The target is F0F1 ATP synthase subunit delta from Helicobacter pylori.

Target sequence: MQDLKVIANHYTKALKNHTKGDLALLEEIIMGLKNVAEAIKLHKLNRVLAYVSLKVKKEIVFEILEKITSTKACSVLKPVMEVVLKNNRLEMLELIIQDLSFDSKKTLEAT

Starting nanobody binder, numbered sequentially: EVQLVESGGGVVQPGGSLRLSCVASRITFSEENMAWYRQTPGNQRDWLATITPDGFTLYADSVKGRFTVSRDNAKNTVYLQMNSLRPEDTALYYCRDFLKGYWGQGTLVTVSS

Structure prediction before any mutation:
Amino acid sequence: MQDLKVIANHYTKALKNHTKGDLALLEEIIMGLKNVAEAIKLHKLNRVLAYVSLKVKKEIVFEILEKITSTKACSVLKPVMEVVLKNNRLEMLELIIQDLSFDSKKTLEAT
Amino acid sequence: EVQLVESGGGVVQPGGSLRLSCVASRITFSEENMAWYRQTPGNQRDWLATITPDGFTLYADSVKGRFTVSRDNAKNTVYLQMNSLRPEDTALYYCRDFLKGYWGQGTLVTVSS
Repeated sequence: MQDLKVIANHYTKALKNHTKGDLALLEEIIMGLKNVAEAIKLHKLNRVLAYVSLKVKKEIVFEILEKITSTKACSVLKPVMEVVLKNNRLEMLELIIQDLSFDSKKTLEAT
Repeated sequence: EVQLVESGGGVVQPGGSLRLSCVASRITFSEENMAWYRQTPGNQRDWLATITPDGFTLYADSVKGRFTVSRDNAKNTVYLQMNSLRPEDTALYYCRDFLKGYWGQGTLVTVSS
């Protein structure tokens, strides 16, 4: 099993646990992650994030989250994003998004 | 050689306003992420705000709602509008270029009654 896929699955499980079965919140989480990844790319923030301390990385990413997600989604995303930033795993965002989106579609299709 | 020159610092009363400027030379300013930081004696520099080349802005919680960062690419200048100033805003203010990581010499802001 690839280490990256296992790591992404751990983040996915943590996010799903924080939603506690609230499917509307889960959709907000998925959209929030997509919007954060897109904002970093669109605004060329990769270099800024690579160049700053962990404290500043958190402040920047949390400000992005507050601008683009609901208060409820933001409160769920912040703890997980902190762990992602501590481990320099920003590239894992796409894998987490894919994992969450696949599970959401699989659930809807099964019903 | 990249140079960043801050200006606009001074002494103001609490509740007052100041506008800081940072002029950049010898860079492709329109493609640079620019930031403002501040530093009190004996402490690390604290990040305040970032503005991206396309004008997207980000703020630290301590200044959100009171400070506004902006840029004028034609003048190679980034600005920090500081409103509702408090004594704890007293510091040396720096601008920063994220491509090369350069800092200016700083401009002093003193907020005192």

All structures and binding outcomes described here are predicted from modeled complexes, not measured.

The first variant changes binder Asn33 to Ser and Tyr59 to Val. Asn33, in CDR1, hydrogen-bonds to the backbone of target Lys44 and rests on Val48; Tyr59, in CDR2, grazes target Glu63. With these mutations, predicted binding goes down, and the starting design remains the incumbent. Ser33 hardly reaches its partners, and Val59 has none consistently. Elsewhere, packing appears at target Val48 and Ile60, but the salt bridge to Lys55, the hydrogen bond to Lys67 and packing at Leu45 are lost, suggesting a shifted binder.

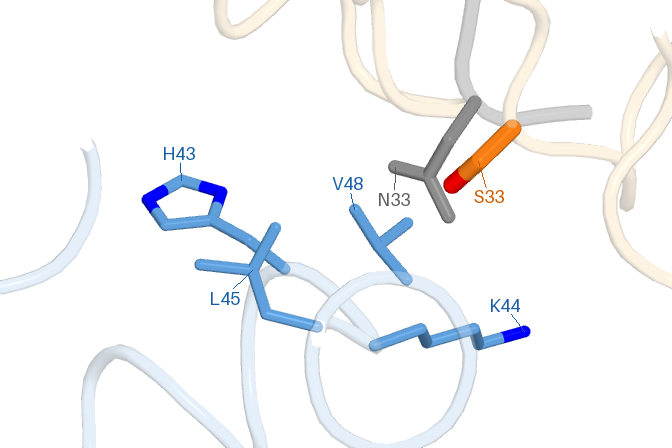
Asn33 to Ser, with the old side chain gray, the new one orange, and target residues including Lys44 and Val48 blue. Here and below, any dashes link polar atoms that lie close in one sampled model; the text goes by what most predictions agree on, which may be fewer bonds.

Binder Tyr59 to Gln is paired with Arg96 to Ile in CDR3. The original residues only brush the target, Tyr59 at Glu63 and Arg96 at Tyr51 and Val52. What the pair does is sharply reduce predicted binding. No reliable binding mode emerges, and such light contacts do not explain the loss.

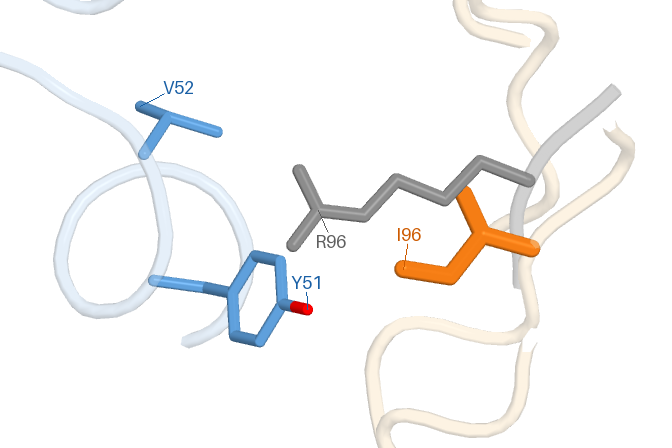
Arg96 to Ile beside target Tyr51 and Val52.

Tyr59 to Gln is next combined with Pro53 to Arg, at a CDR2 position that skims target His43. The resulting complex is predicted to be far looser than the incumbent's. Its geometry is uncertain. Proline may shape the loop, but the shared Gln59 could also be responsible.

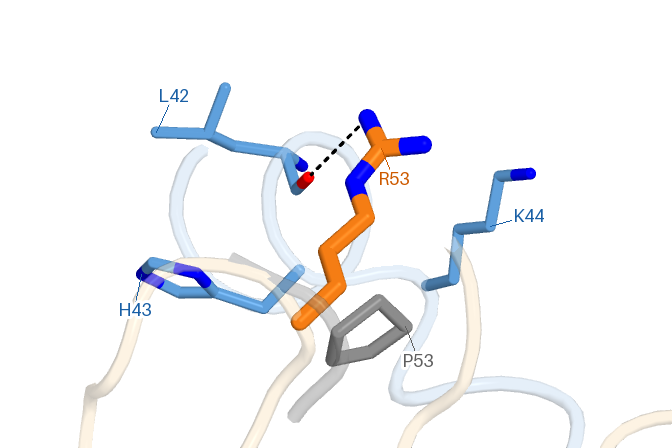
Pro53 to Arg near target Leu42, His43 and Lys44.

Binder Tyr59 to Val, alone, replaces the aromatic residue bordering target Glu63. The prediction flags a large affinity loss. The binder has no dependable placement, so Tyr59 may support the nanobody's own structure. The contacts do not explain why the loss is milder when Ser33 accompanies it.

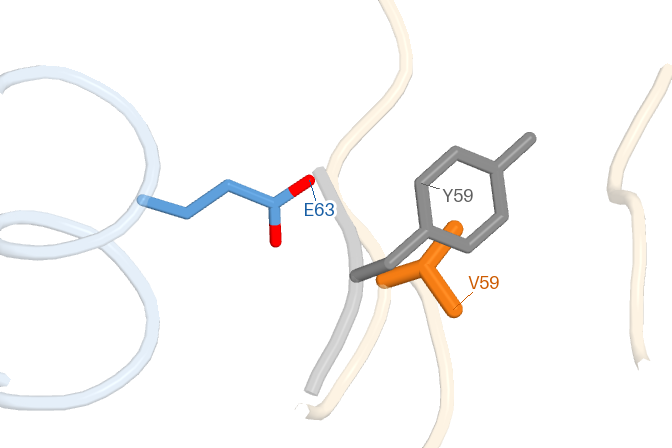
Tyr59 to Val beside target Glu63.

Thr52 to Leu enlarges a CDR2 residue that sits against target His43 and Leu45. When the binder carries this mutation, predicted binding drops steeply. New contacts cannot be assigned; leucine may be too bulky for a site that accommodates the compact threonine.

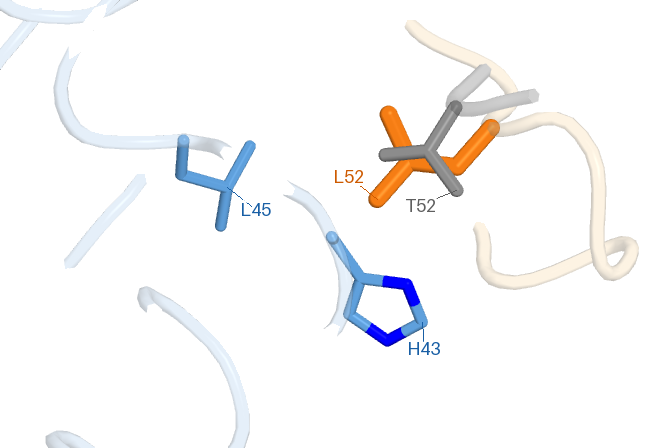
Thr52 to Leu with target His43 and Leu45.

Phe56 to Tyr and Leu58 to Asn both alter CDR2. Phe56 lies against target His43 and Lys67, and Leu58 against target Leu45, Glu63 and Ile64. Their joint effect is to weaken modeled binding greatly. The complex is poorly defined. Added polarity near the target's aliphatic side chains is a plausible cause, though neither mutation is isolated.

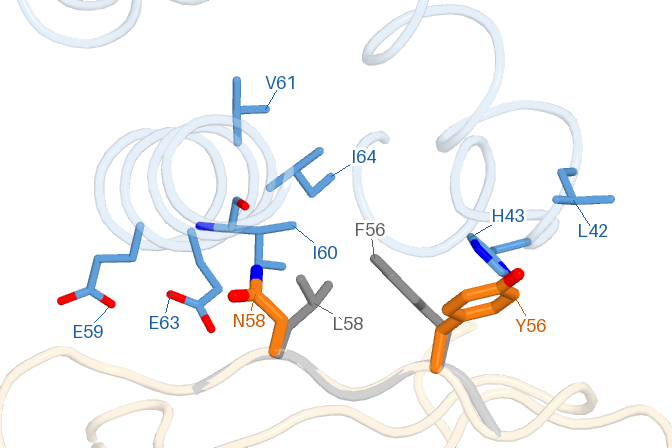
Leu58 to Asn and Phe56 to Tyr, overlaid on the incumbent's pose, with target His43, Glu63 and Ile64.

Phe98 to Tyr adds a hydroxyl to the CDR3 ring that contacts target Val48 and Val52. The complex is predicted to be tighter, and this variant becomes the incumbent. Tyr98 keeps both valine contacts. The hydroxyl may suit a partly exposed edge of this hydrophobic patch, but it makes no new contact that accounts for the gain.

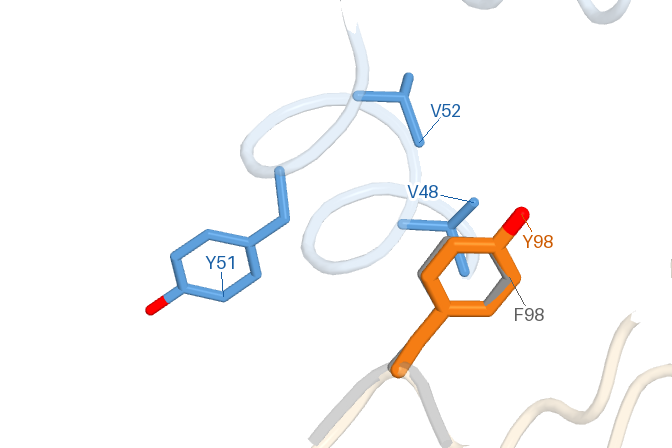
Phe98 to Tyr with target Val48, Tyr51 and Val52.

Binder Tyr98 to Arg exchanges that ring on target Val48 and Val52 for a flexible, positive side chain. A large loss of affinity is expected. The model finds no convincing arrangement, perhaps because arginine covers the valines poorly and brings like charge near target Arg47.

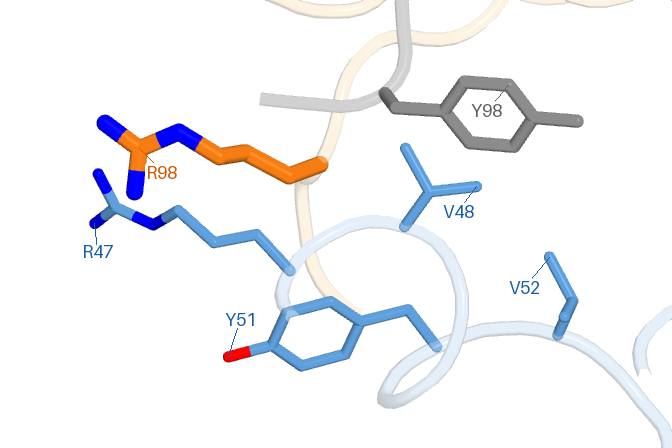
Tyr98 to Arg among target Arg47, Val48, Tyr51 and Val52.

Binder Tyr98 to Glu places a negative charge against the same target valines. If this mutation is made, predicted binding falls. Glu98 still meets Val48 but loses Val52. Since both charges fare worse than the ring, the patch appears to prefer a broad, uncharged surface.

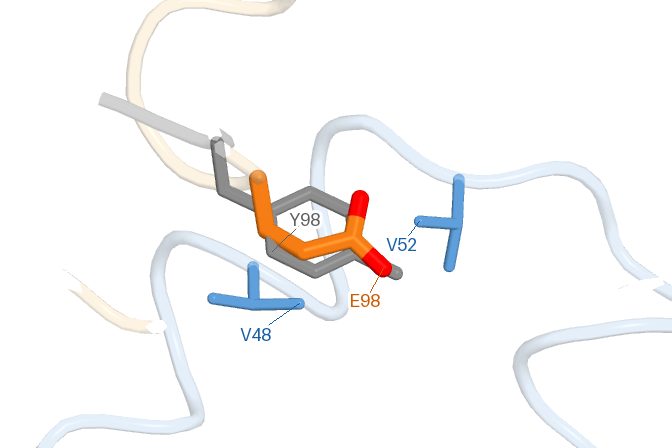
Tyr98 to Glu with target Val48 and Val52.

Leu99 to Asp alters the CDR3 residue lying along target Arg47. What it does is cut predicted binding severely. Although a salt bridge might seem available, no well-defined complex results. Leucine probably uses the nonpolar portion of the arginine side chain, which a short carboxylate covers badly.

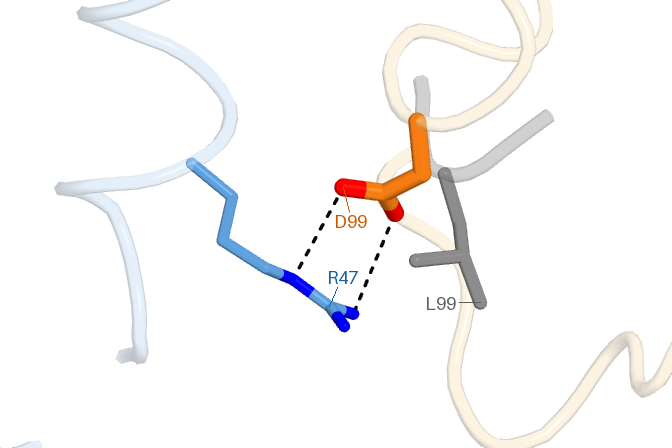
Leu99 to Asp beside target Arg47.

Binder Leu99 to Met offers target Arg47 an unbranched nonpolar neighbor. The modeled complex is about as tight as the incumbent's, and Leu99 is retained. Methionine preserves the Arg47 contact, consistent with hydrophobic character mattering more here than exact shape.

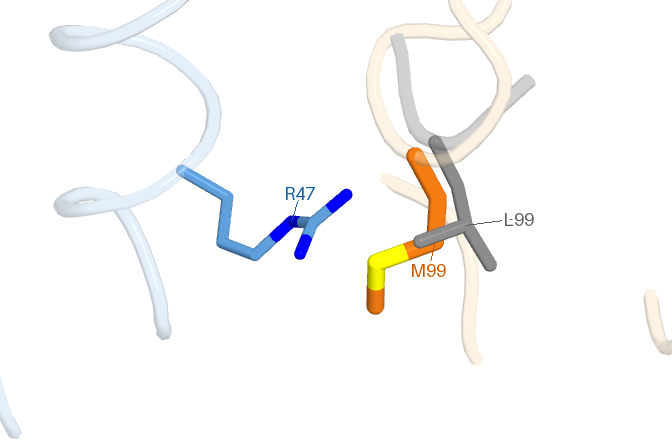
Leu99 to Met beside target Arg47.

Binder Asn33 to Lys replaces the amide that bonds to the target's Lys44 backbone and touches Val48. The computation flags a major affinity loss. The binder's position is unresolved. Lysine is probably too long to reproduce the hydrogen bond, and it adds positive charge near target Lys44.

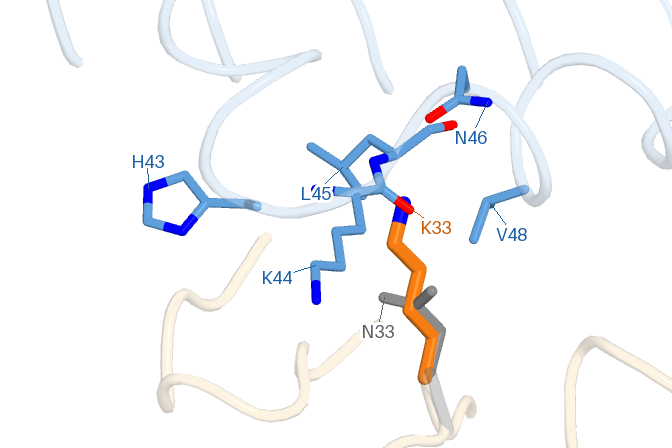
Asn33 to Lys, overlaid on the incumbent's pose, with target Lys44, Asn46 and Val48.

Binder Thr52 to Arg accompanies Tyr59 to Met. In the incumbent, Thr52 contacts target His43 and Leu45, and the Tyr59 backbone hydrogen-bonds to target Glu63. With both mutations in place, predicted binding declines sharply. No trustworthy interface remains to inspect. Arginine may crowd position 52, as proposed for leucine, but removing Tyr59 could suffice.

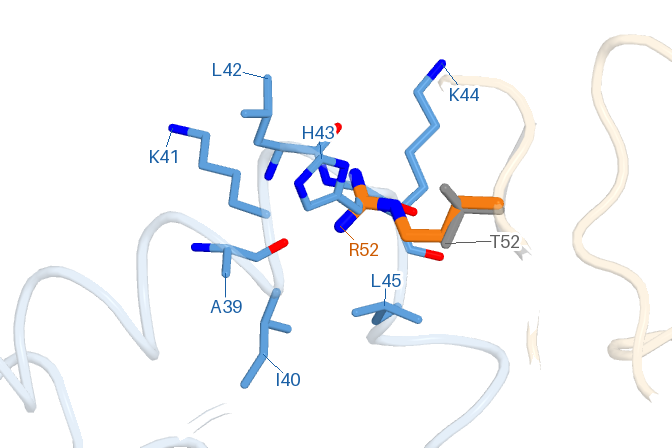
Thr52 to Arg, overlaid on the incumbent's pose, with target Ala39 through Leu45.

Glu31 to Trp changes a CDR1 residue with no persistent target contact. Its effect is to reduce predicted binding. Trp31 also fails to engage the target steadily, so the contacts leave this result unexplained.

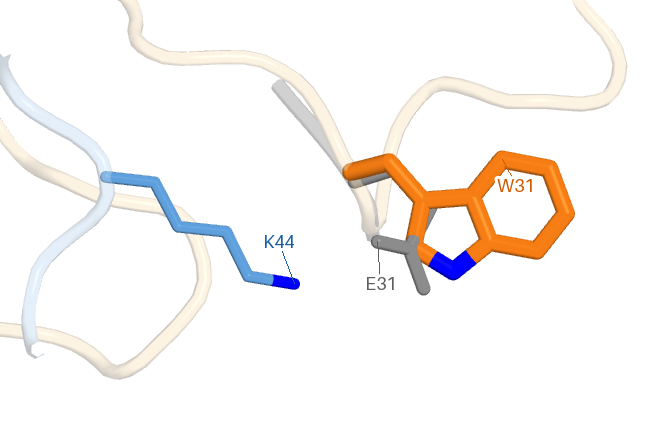
Glu31 to Trp with target Lys44.

Binder Leu58 to Tyr and Leu99 to Phe introduce rings where Leu58 meets target Leu45, Glu63 and Ile64 and Leu99 meets target Arg47. The complex is expected to be much looser than the incumbent's. It cannot be modeled with confidence. Tyrosine may fit poorly in the space at position 58, although this variant does not separate the mutations.

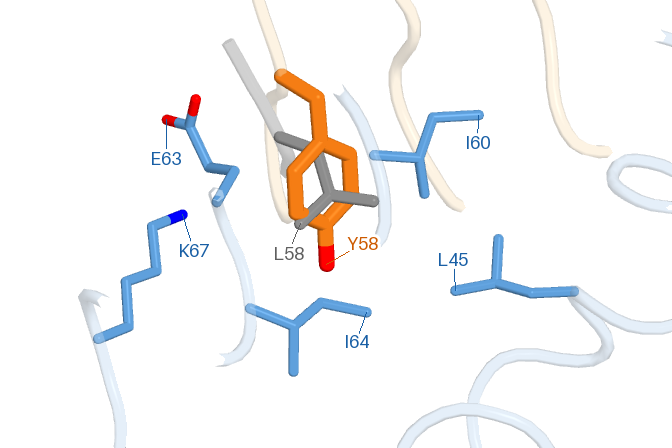
Leu58 to Tyr among target Leu45, Glu63, Ile64 and Lys67.

Binder Asn33 to Thr is combined with Phe56 to Tyr. Asn33 engages the target's Lys44 backbone and Val48, while the incumbent's Phe56 rests on target His43 and Leu45. The prediction points to a large affinity loss. No clear binding mode is found. Threonine may be too short for the hydrogen bond, or the tyrosine hydroxyl may be costly to bury.

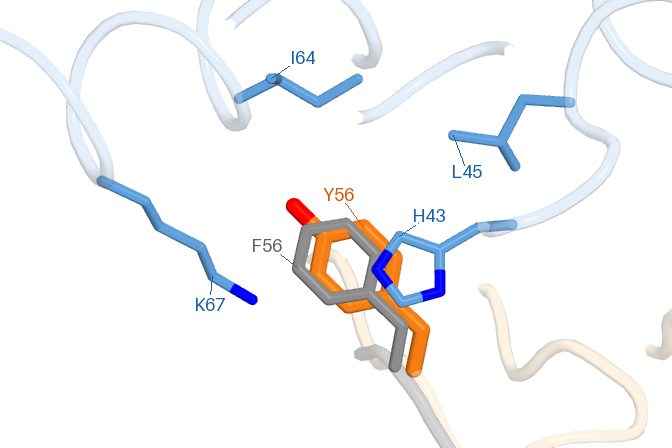
Phe56 to Tyr with target His43, Leu45, Ile64 and Lys67.

Binder Phe56 to Tyr is then joined by Leu58 to Lys, replacing residues that together cover target His43, Leu45, Glu63 and Ile64. When both are introduced, predicted binding falls far below the incumbent's. The docking is again uncertain. Charge against Leu45 and Ile64 is probably unfavorable, but Tyr56, present only in poorly faring variants, may contribute.

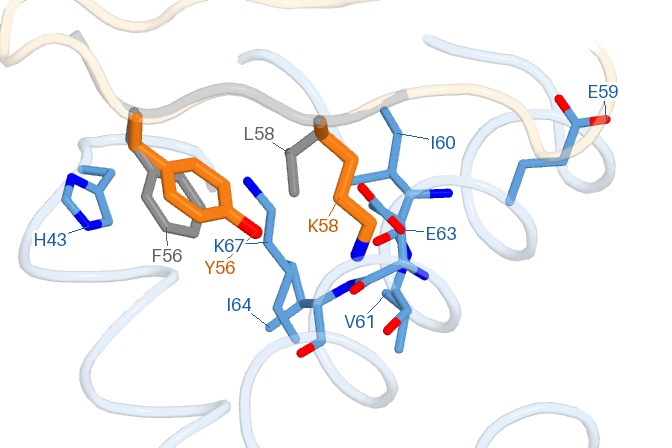
Leu58 to Lys and Phe56 to Tyr, overlaid on the incumbent's pose, with target His43, Glu63, Ile64 and Lys67.

Binder Phe56 to Trp and Leu99 to Phe enlarge the side chains facing target His43 and Leu45, and target Arg47, respectively. What they do is boost predicted binding, and the variant becomes the incumbent. Trp56 keeps its partners and also reaches target Ala39, Ile64 and Lys67; binder Leu58 gains contact with Lys67, and Phe99 stays on Arg47. The indole's wider coverage is a plausible cause, though neither mutation is tested alone. Phe99 is tolerated here, which casts suspicion on Tyr58 in the earlier pairing.

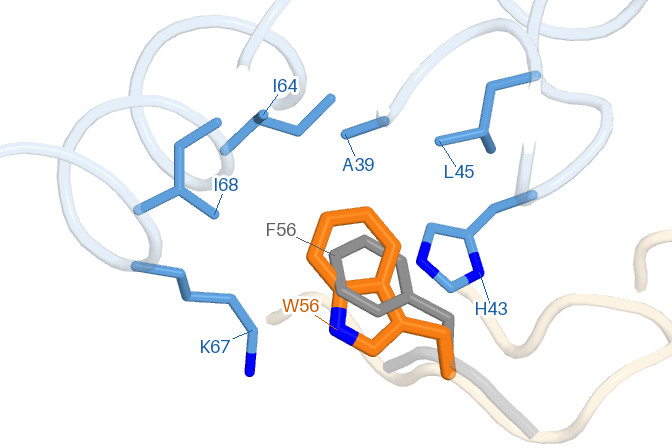
Phe56 to Trp among target Ala39, His43, Leu45, Ile64 and Lys67.

The best design overall carries Phe56 to Trp, Phe98 to Tyr and Leu99 to Phe. It is predicted to bind far better than the starting design, with moderate confidence in the modeled interface.

Final sequence: EVQLVESGGGVVQPGGSLRLSCVASRITFSEENMAWYRQTPGNQRDWLATITPDGWTLYADSVKGRFTVSRDNAKNTVYLQMNSLRPEDTALYYCRDYFKGYWGQGTLVTVSS

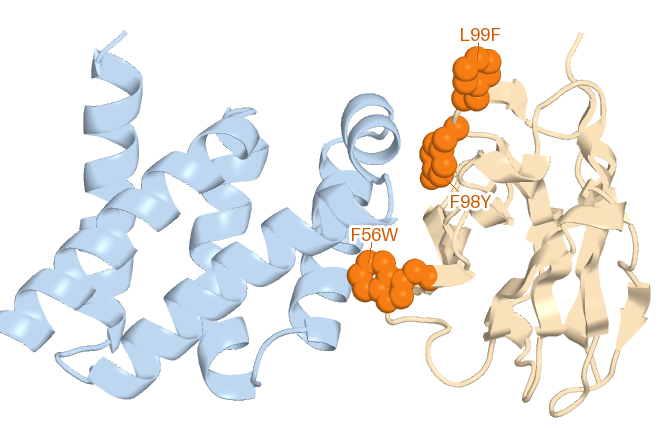
The whole final complex, with the target pale blue, the binder pale orange, and binder Trp56, Tyr98 and Phe99 as orange spheres.

The predictions favor a binder that covers this largely helical site with aromatic and aliphatic side chains. In CDR2, that means tryptophan at 56, spanning target Ala39, His43, Leu45, Ile64 and Lys67, with leucine at 58 and a compact threonine at 52. In CDR3, they favor a ring at 98, preferably tyrosine, over target Val48 and Val52, and leucine, methionine or phenylalanine at 99 along target Arg47. Framework Trp47, never varied, extends the packing to target Val56, Glu59 and Ile60.

The favored design also keeps its polar contacts. Binder Asn33 bonds to the target's Lys44 backbone, binder Asp54 to target His43, and the backbones of binder Thr57 and Tyr59 to target Lys67 and Glu63, respectively. Salt bridges, untested by mutation, join binder Asp46 to target Lys55 and binder Lys64 to target Glu63 and Glu66.

In the binder, the predictions disfavor charge at 98, aspartate at 99, lysine at 33, added bulk at 52, tryptophan at 31 and replacement of Tyr59. Tyrosine at 56 and substitutions of Pro53, Leu58 or Arg96 also appear unfavorable, although that evidence comes only from paired mutations.